# Side-chain chemistry at a nanobody–endonuclease interface

A surface that mixes acidic, basic and nonpolar groups poses a difficult chemical problem: a binder must cover the hydrophobic parts without burying charges unpaired. The site examined here, on a bacterial PD(D/E)XK endonuclease domain-containing protein, spread such a mixture across helix, strand and loop. All structures and changes in binding were computed, not measured.

Target sequence: MANPISENMVKGTIGELLVQTRLLQYGVQAAAPIKDSGNDLIALKGYAVKTIQVKTCTNQFHTPLDLPEKYHLVALVKLHEHDTELLLDQTKVYLVAKNQLVGLRVNCETDMAPFVISQKLVDGLFVEP

Starting nanobody: QVQLQESGGGLVQAGGSLRLSCAASGRTSIINKMGWYRQAPGKEREFVATIGRRGFTEYADSVKGRFTISRDNAKNTVYLQMNSLKPEDTAVYYCAAIIVQWFTRHGTENEIYYWGQGTQVTVSS

Here is the predicted structure of the unmutated complex.
Amino acid sequence: MANPISENMVKGTIGELLVQTRLLQYGVQAAAPIKDSGNDLIALKGYAVKTIQVKTCTNQFHTPLDLPEKYHLVALVKLHEHDTELLLDQTKVYLVAKNQLVGLRVNCETDMAPFVISQKLVDGLFVEP
Amino acid sequence: QVQLQESGGGLVQAGGSLRLSCAASGRTSIINKMGWYRQAPGKEREFVATIGRRGFTEYADSVKGRFTISRDNAKNTVYLQMNSLKPEDTAVYYCAAIIVQWFTRHGTENEIYYWGQGTQVTVSS
Repeated sequence: MANPISENMVKGTIGELLVQTRLLQYGVQAAAPIKDSGNDLIALKGYAVKTIQVKTCTNQFHTPLDLPEKYHLVALVKLHEHDTELLLDQTKVYLVAKNQLVGLRVNCETDMAPFVISQKLVDGLFVEP
Repeated sequence: QVQLQESGGGLVQAGGSLRLSCAASGRTSIINKMGWYRQAPGKEREFVATIGRRGFTEYADSVKGRFTISRDNAKNTVYLQMNSLKPEDTAVYYCAAIIVQWFTRHGTENEIYYWGQGTQVTVSS
């Protein structure tokens, strides 16, 4: 007898949580903004602050759309699904800056290989001012 | 990459019942939802019902309580049981396979539709 949550919103929210988990692994705390202004997460590492758009895919990757005018990063999540189960342990997260995304054409997941999340990638993106 | 084959259309008297079937083939693992849309002559195609991989269903207000969508995952087939049919239900019914490009916390961004050829349903007085 729970309030219904759509299957689509569940997957989107799971993607956000997985991004938060990966960022935390690499020393970045991220939270949703109090007011939705077009970004899904506000992320902090020391004095570095970045806003993040999160997009989750269970299928083939495509160039992300419907991005707001102002954002720092896009996190693309590959979420694996088998029958009715989400295989959360197989999740991959890619993290790309706005200036790297401009002009980038994404036709498949392997096009995002340079952007797989890692400590090195995070350190490079979260440089203190 | 996805092919859809509808069956089960035909002529039926008002108050009667009809069951539509749609079998999907090809890259069926990429399908997020399957459903039915309909188009009467001179009108735009309208939503009837959808069913997701986990069995979550959604119906147009005009068919709630009369139509039931169901799914056989082993056969990659969806069914639309149409009861208490009215002349207003007369239309070509199209099976749809819906692929979601991106999920977000607010739902979906961009859906790609694959369509069947359509099957005629005619409800006479």

Each variant was ranked against the working design, the best so far, and its mutations were kept only where stated. Numbering is sequential along each chain. Mutated residues belong to the binder, and the partners they touch belong to the target.

## Tyrosine in place of Gln101, phenylalanine in place of Gly107

In CDR3, the third binding loop, Gln101 hydrogen-bonded to target His62, while Gly107 grazed Asn8 and Met9. Predicted binding moved downward. The complex could not be modelled reliably, leaving the cause unresolved.

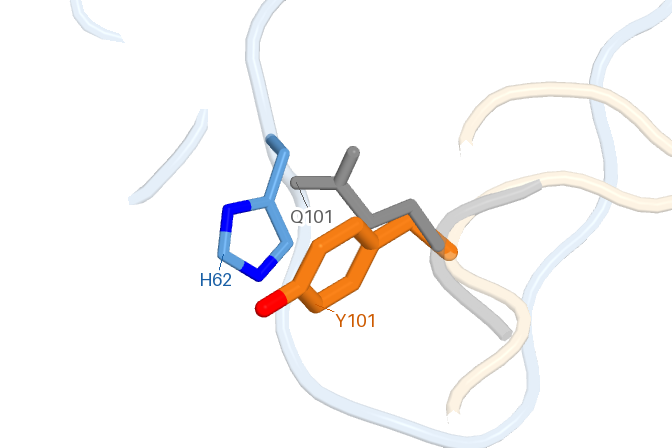
Tyrosine in place of Gln101 beside target His62, with the old side chain gray, the new one orange and target residues blue. In every panel, a dashed line is a polar contact in that particular model; only those that persist from model to model count as bonds in the text.

## Alanine in place of Thr108

Thr108 in CDR3 rested against target Asn8. Modelled in complex, the variant seemed a far stronger binder and became the working design. Alanine kept the same contact, suggesting that a small, unbranched side chain fitted more comfortably against the helix.

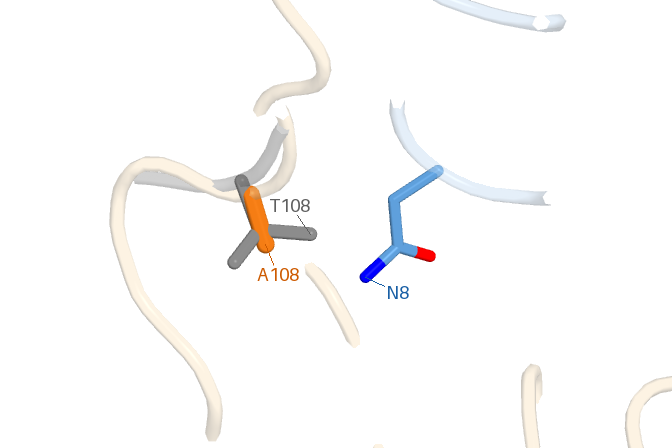
Alanine in place of Thr108, beside target Asn8.

## Tyrosine in place of Phe103, serine in place of His106

In CDR3, Phe103 lay against target Asn8, Lys11, Thr56 and Thr58, and His106 hydrogen-bonded to Asp36. Computed affinity stayed about level. Tyrosine lost Thr58, serine lost Asp36, and binder Arg53 lost its salt bridge to Glu81. The contacts did not explain why these losses were tolerated.

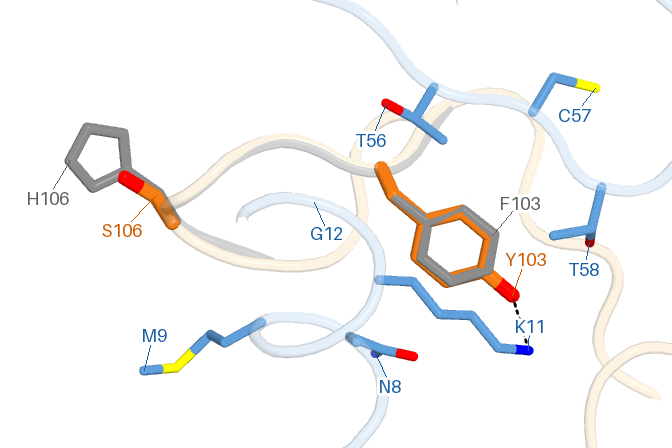
Tyrosine in place of Phe103 and serine in place of His106, near target Asn8, Met9, Lys11 and Thr56.

## Arginine in place of Gln101

Gln101 now simply leaned on target His62. Predicted binding showed no clear shift. Arginine preserved that contact, which apparently either long side chain could supply.

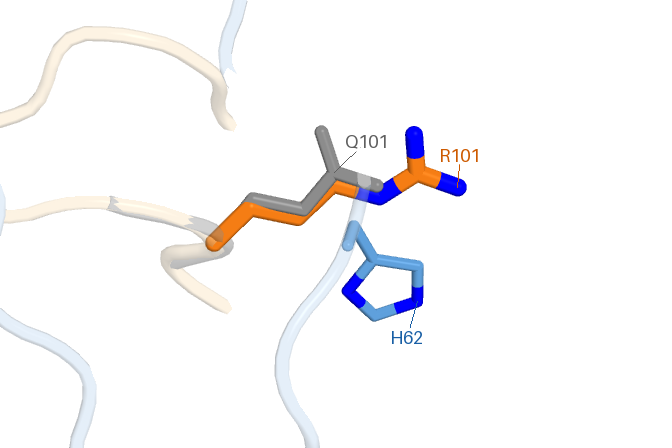
Arginine in place of Gln101, beside target His62.

## Glycine in place of Glu109

Glu109 in CDR3 formed a salt bridge with target Lys55 but sat near the like-charged Asp66. The modelled variant appeared to bind more weakly. Glycine only brushed Asp66, so losing the ion pair probably cost more than relieving the repulsion returned.

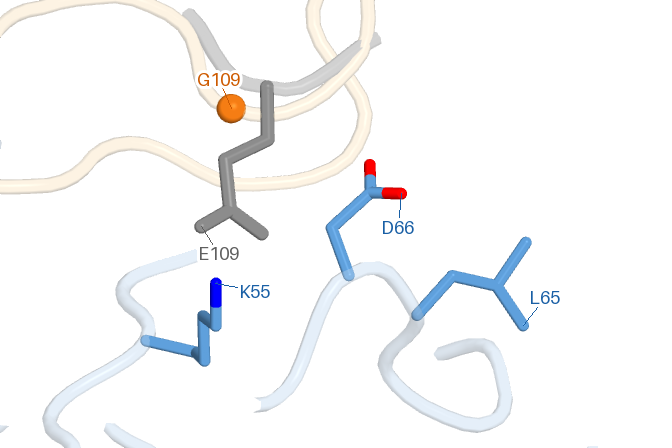
Glycine in place of Glu109, near target Lys55, Leu65 and Asp66.

## Isoleucine in place of Phe56

Phe56 in CDR2 covered target Ser6 and Glu7. Expected affinity was essentially flat. Isoleucine lost Ser6 but touched Glu7 and made a backbone hydrogen bond to it, perhaps an even exchange.

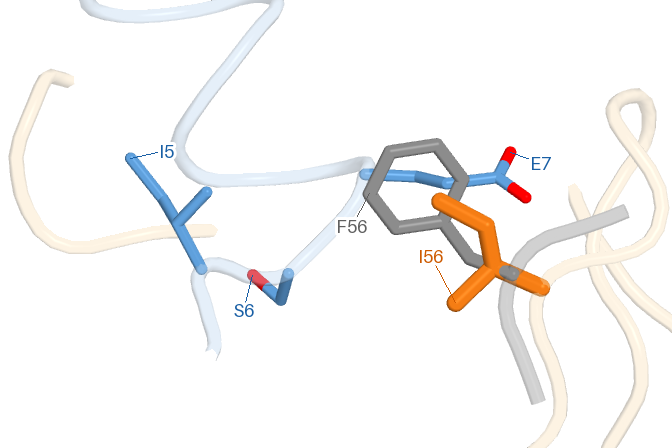
Isoleucine in place of Phe56, near target Ile5, Ser6 and Glu7.

## Threonine in place of Val100, glycine in place of Asn110

In CDR3, Val100 skimmed target Asn8 and Asn59, and Asn110 had no lasting partner. Predicted binding moved upward, and both mutations were kept. Neither new residue made much contact, but binder Asn32 traded its hydrogen bond to Thr58 for bonds to Asn8 and Lys11. The benefit may have been indirect, through loop shape, and could not be assigned to either mutation.

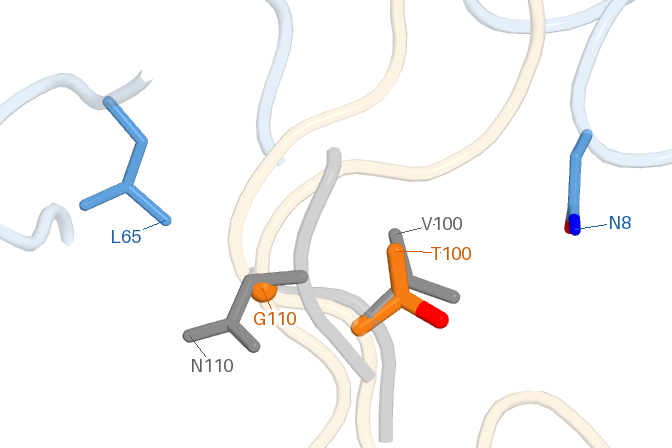
Threonine in place of Val100 and glycine in place of Asn110, with target Asn8 and Leu65.

## Tyrosine in place of Phe103

Phe103 still contacted target Asn8, Lys11, Thr56 and Thr58. In the model, this variant seemed a weaker binder. Tyrosine hydrogen-bonded to Lys11 and lost Thr58, while binder Asn32 gave up Asn8 and Lys11. The hydroxyl may have disrupted these newly formed bonds, which would explain why tyrosine was tolerated earlier.

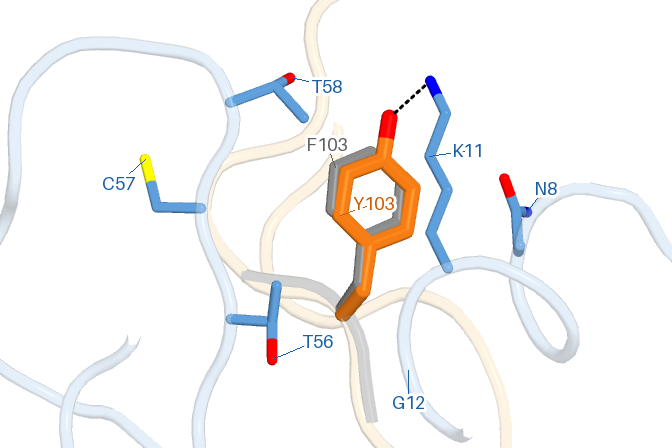
Tyrosine in place of Phe103, among target Asn8, Lys11, Thr56 and Thr58.

## Tyrosine in place of Trp102, tryptophan in place of Phe103

Trp102 in CDR3 occupied a pocket lined by target Lys55, Thr56, Cys57, Phe61, His62, Pro64 and Leu76, while Phe103 paired its backbone with Thr56. Computed affinity fell sharply. Tyrosine no longer reached Pro64, and although tryptophan added contacts, binder Arg53 lost Glu81. One site was possibly underfilled and the other crowded.

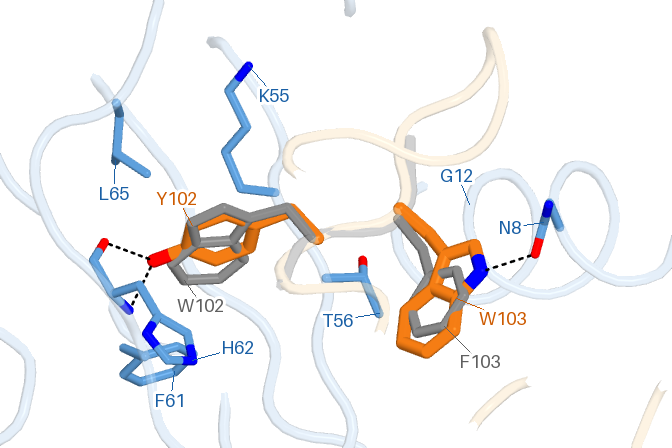
Tyrosine in place of Trp102 and tryptophan in place of Phe103, near target Asn8, Lys55, Thr56 and Phe61.

## Leucine in place of Arg54, tryptophan in place of Phe56, arginine in place of Glu109

Arg54 in CDR2 paired with target Glu81 but lay near the positive Lys11, much as Glu109 paired with Lys55 near the negative Asp66. Phe56 touched Ser6 and Glu7. Predicted binding rose, and all three mutations were carried forward.

Leucine nestled against Glu7, Lys11, Thr84 and Leu86, tryptophan extended to Ile5 and Val10, and Arg109 formed a salt bridge with Asp66. Removing two like-charge encounters plausibly helped, although neither change was tested alone.

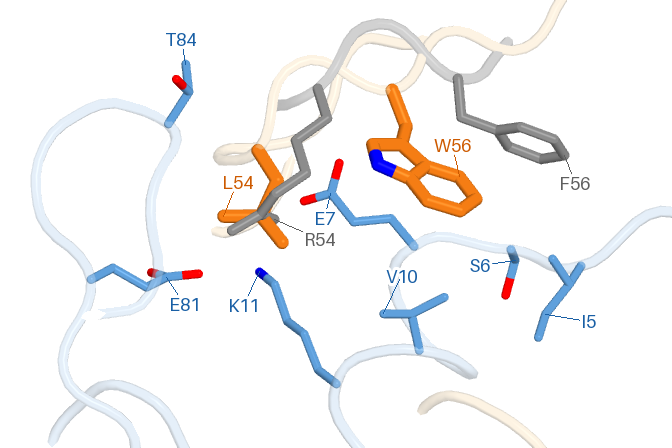
Leucine in place of Arg54 and tryptophan in place of Phe56, near target Ile5, Glu7, Val10, Lys11 and Glu81.

## Histidine in place of both Asn32 and Leu54

Asn32 in CDR1 hydrogen-bonded to target Asn8 and Lys11, and Leu54 spanned Glu7, Lys11, Thr84 and Leu86. The modelled variant looked a much weaker binder. His32 kept only Asn8, while His54 engaged Glu81 and Thr84. Together they probably loosened the hold on the helix.

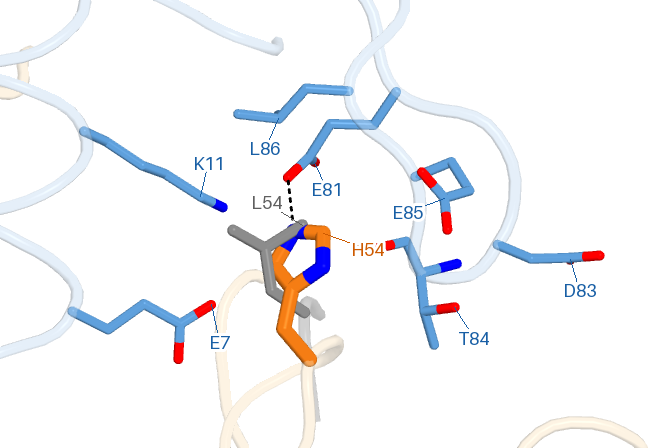
Histidine in place of Leu54, near target Glu7, Lys11, Glu81 and Thr84.

## Leucine in place of Trp102

Trp102 filled its pocket and hydrogen-bonded to the backbone of target Thr63. Expected affinity dropped. Leucine touched only Lys55, suggesting that hydrophobicity could not substitute for the reach of the broad indole ring.

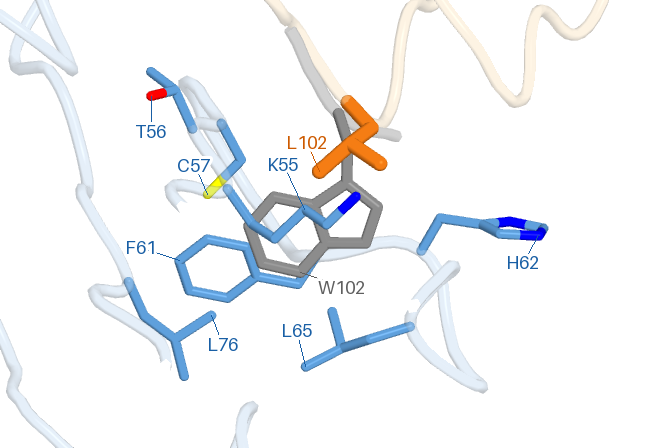
Leucine in place of Trp102, near target Lys55, Cys57, Phe61 and Leu76.

## Phenylalanine in place of Trp56

Trp56 covered target Ile5, Ser6, Glu7 and Val10. Predicted binding hardly moved. Phenylalanine retained Glu7 and Val10, implying that the larger ring had contributed little to the earlier triple mutation.

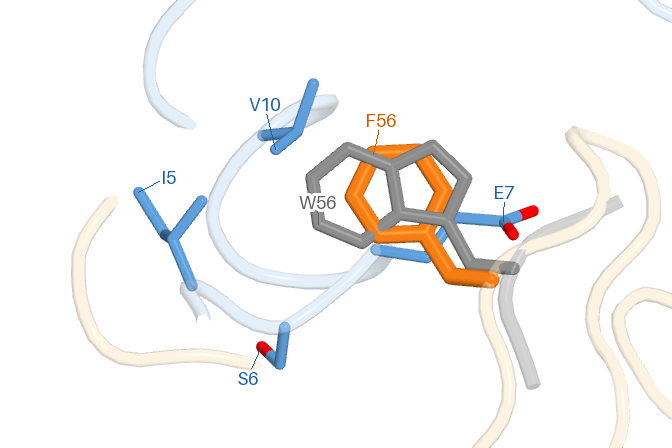
Phenylalanine in place of Trp56, near target Ile5, Ser6, Glu7 and Val10.

## Tryptophan in place of Asn32, tyrosine in place of Leu54, phenylalanine in place of Gly107

All three original residues bordered the target helix: Asn32 at Asn8 and Lys11, Leu54 at Glu7 and Lys11, and Gly107 lightly at Asn8 and Met9. As modelled, the variant seemed a far weaker binder. No dependable binding geometry emerged, so crowding by the three rings remained a conjecture.

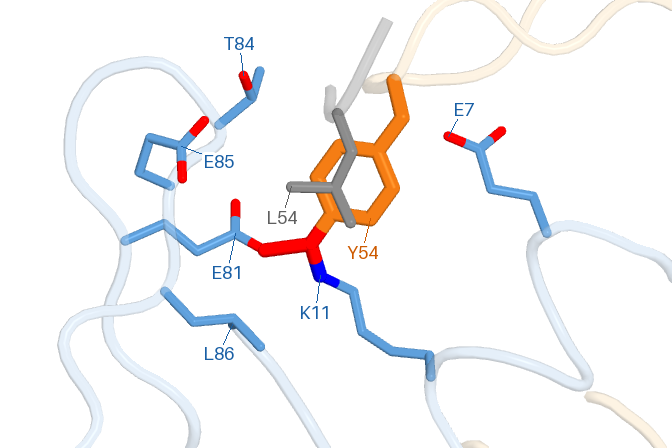
Tyrosine in place of Leu54, near target Glu7, Lys11, Thr84 and Leu86.

## Asparagine in place of His106

His106 hydrogen-bonded to target Asp36. Computed affinity held roughly steady. Asparagine made only glancing contact with Met9 and Asp36, so the bond appeared dispensable, as it had with serine.

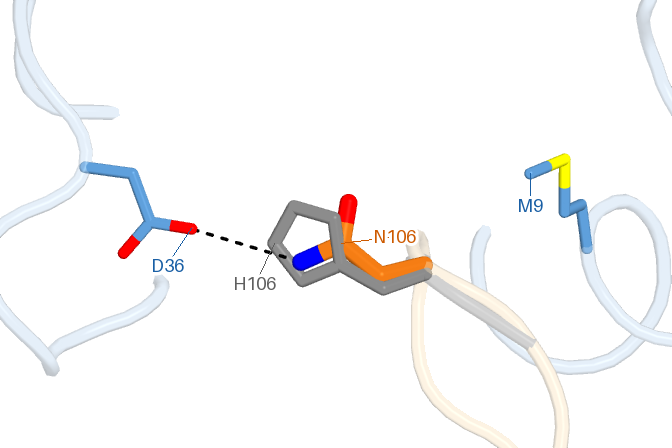
Asparagine in place of His106, near target Met9 and Asp36.

## Tryptophan in place of Ala108

Ala108 sat against target Asn8. Predicted binding turned steeply downward. Tryptophan touched the same residue and gained no others. With alanine also outranking threonine, limited room was the likeliest reason.

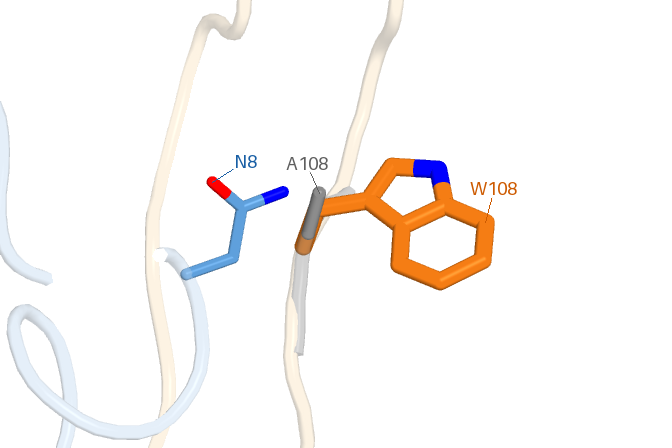
Tryptophan in place of Ala108, beside target Asn8.

## Alanine in place of Ile30, valine in place of Thr104, leucine in place of Gly107

Ile30 in CDR1 made a backbone hydrogen bond to target Asn59. In CDR3, Thr104 and Gly107 grazed Asn8 and Met9, with Thr104 also near Gly12, Val54 and Lys55. The modelled variant appeared to bind much more weakly. Alanine lost the bond, valine settled against Lys55, and leucine found no stable partner. Every variant replacing Gly107 fared poorly, hinting that the loop needed glycine's small size or flexibility, but none changed it alone.

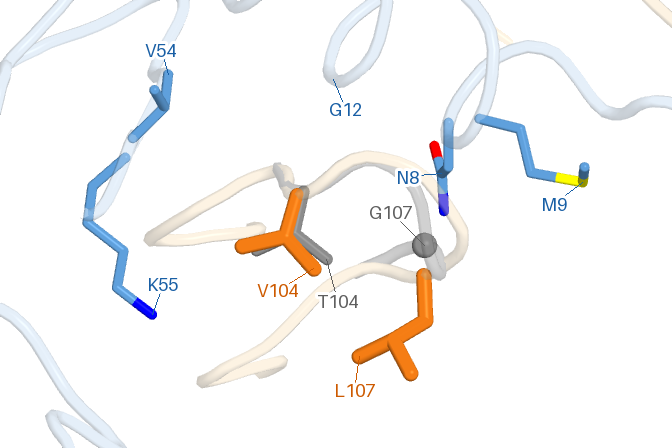
Valine in place of Thr104 and leucine in place of Gly107, near target Asn8, Met9, Gly12, Val54 and Lys55.

## Histidine in place of Trp102, asparagine in place of Arg105

Trp102 occupied its pocket, while Arg105 in CDR3 formed salt bridges with target Glu16 and Asp40. Expected affinity declined. Histidine touched only Lys55 and Leu65, and asparagine hydrogen-bonded to Glu16 without replacing either ion pair. Lost packing, lost charge or both could have been responsible.

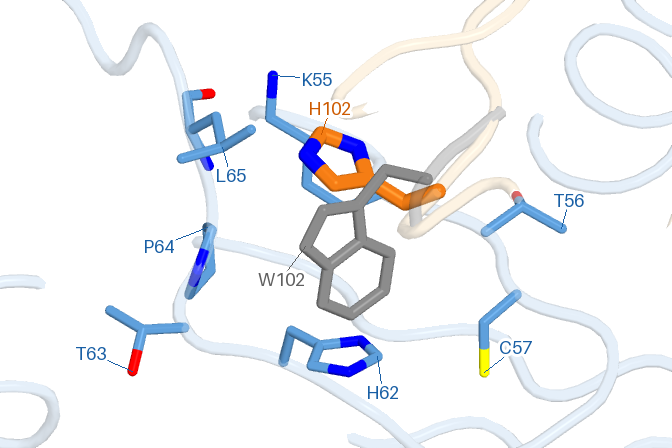
Histidine in place of Trp102, near target Lys55, His62, Pro64 and Leu65.

## The final design and the preferences of the site

The best design carried Leu54, Trp56, Thr100, Ala108, Arg109 and Gly110. Its interface was modelled with confidence, and its predicted binding ranked far above that of the start.

Final sequence: QVQLQESGGGLVQAGGSLRLSCAASGRTSIINKMGWYRQAPGKEREFVATIGRLGWTEYADSVKGRFTISRDNAKNTVYLQMNSLKPEDTAVYYCAAIITQWFTRHGARGEIYYWGQGTQVTVSS

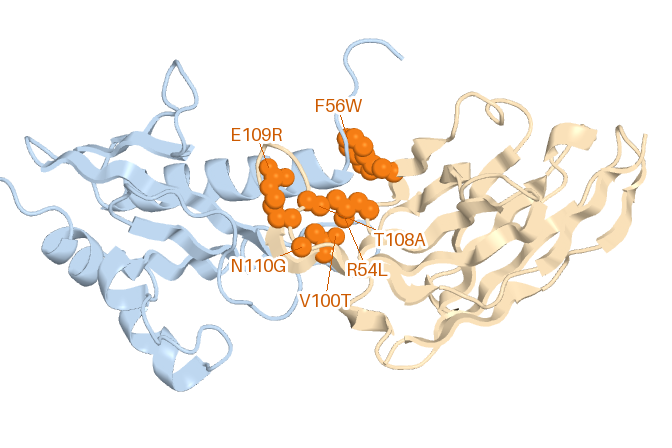
The final complex, with the target pale blue, the binder pale orange and side chains differing from the start as orange spheres.

The predictions favored an aromatic core in CDR3, with tryptophan at binder position 102 filling the pocket around target Phe61, Pro64 and Leu76, and phenylalanine at 103 lying between helix and strand. They also strongly favored a small residue, alanine, at 108.

Around this core, where the evidence came largely from combined mutations, they favored arginine at 105 and 109 facing target carboxylates, asparagine at 32, leucine at 54, glycine at 107, and threonine at 100 together with glycine at 110. Positions 56, 101 and 106 each tolerated some substitution. The predictions weighed against shrinking Trp102, enlarging Phe103, removing the side chain at 109, and adding bulk at 108 or, less certainly, at 32 and 107.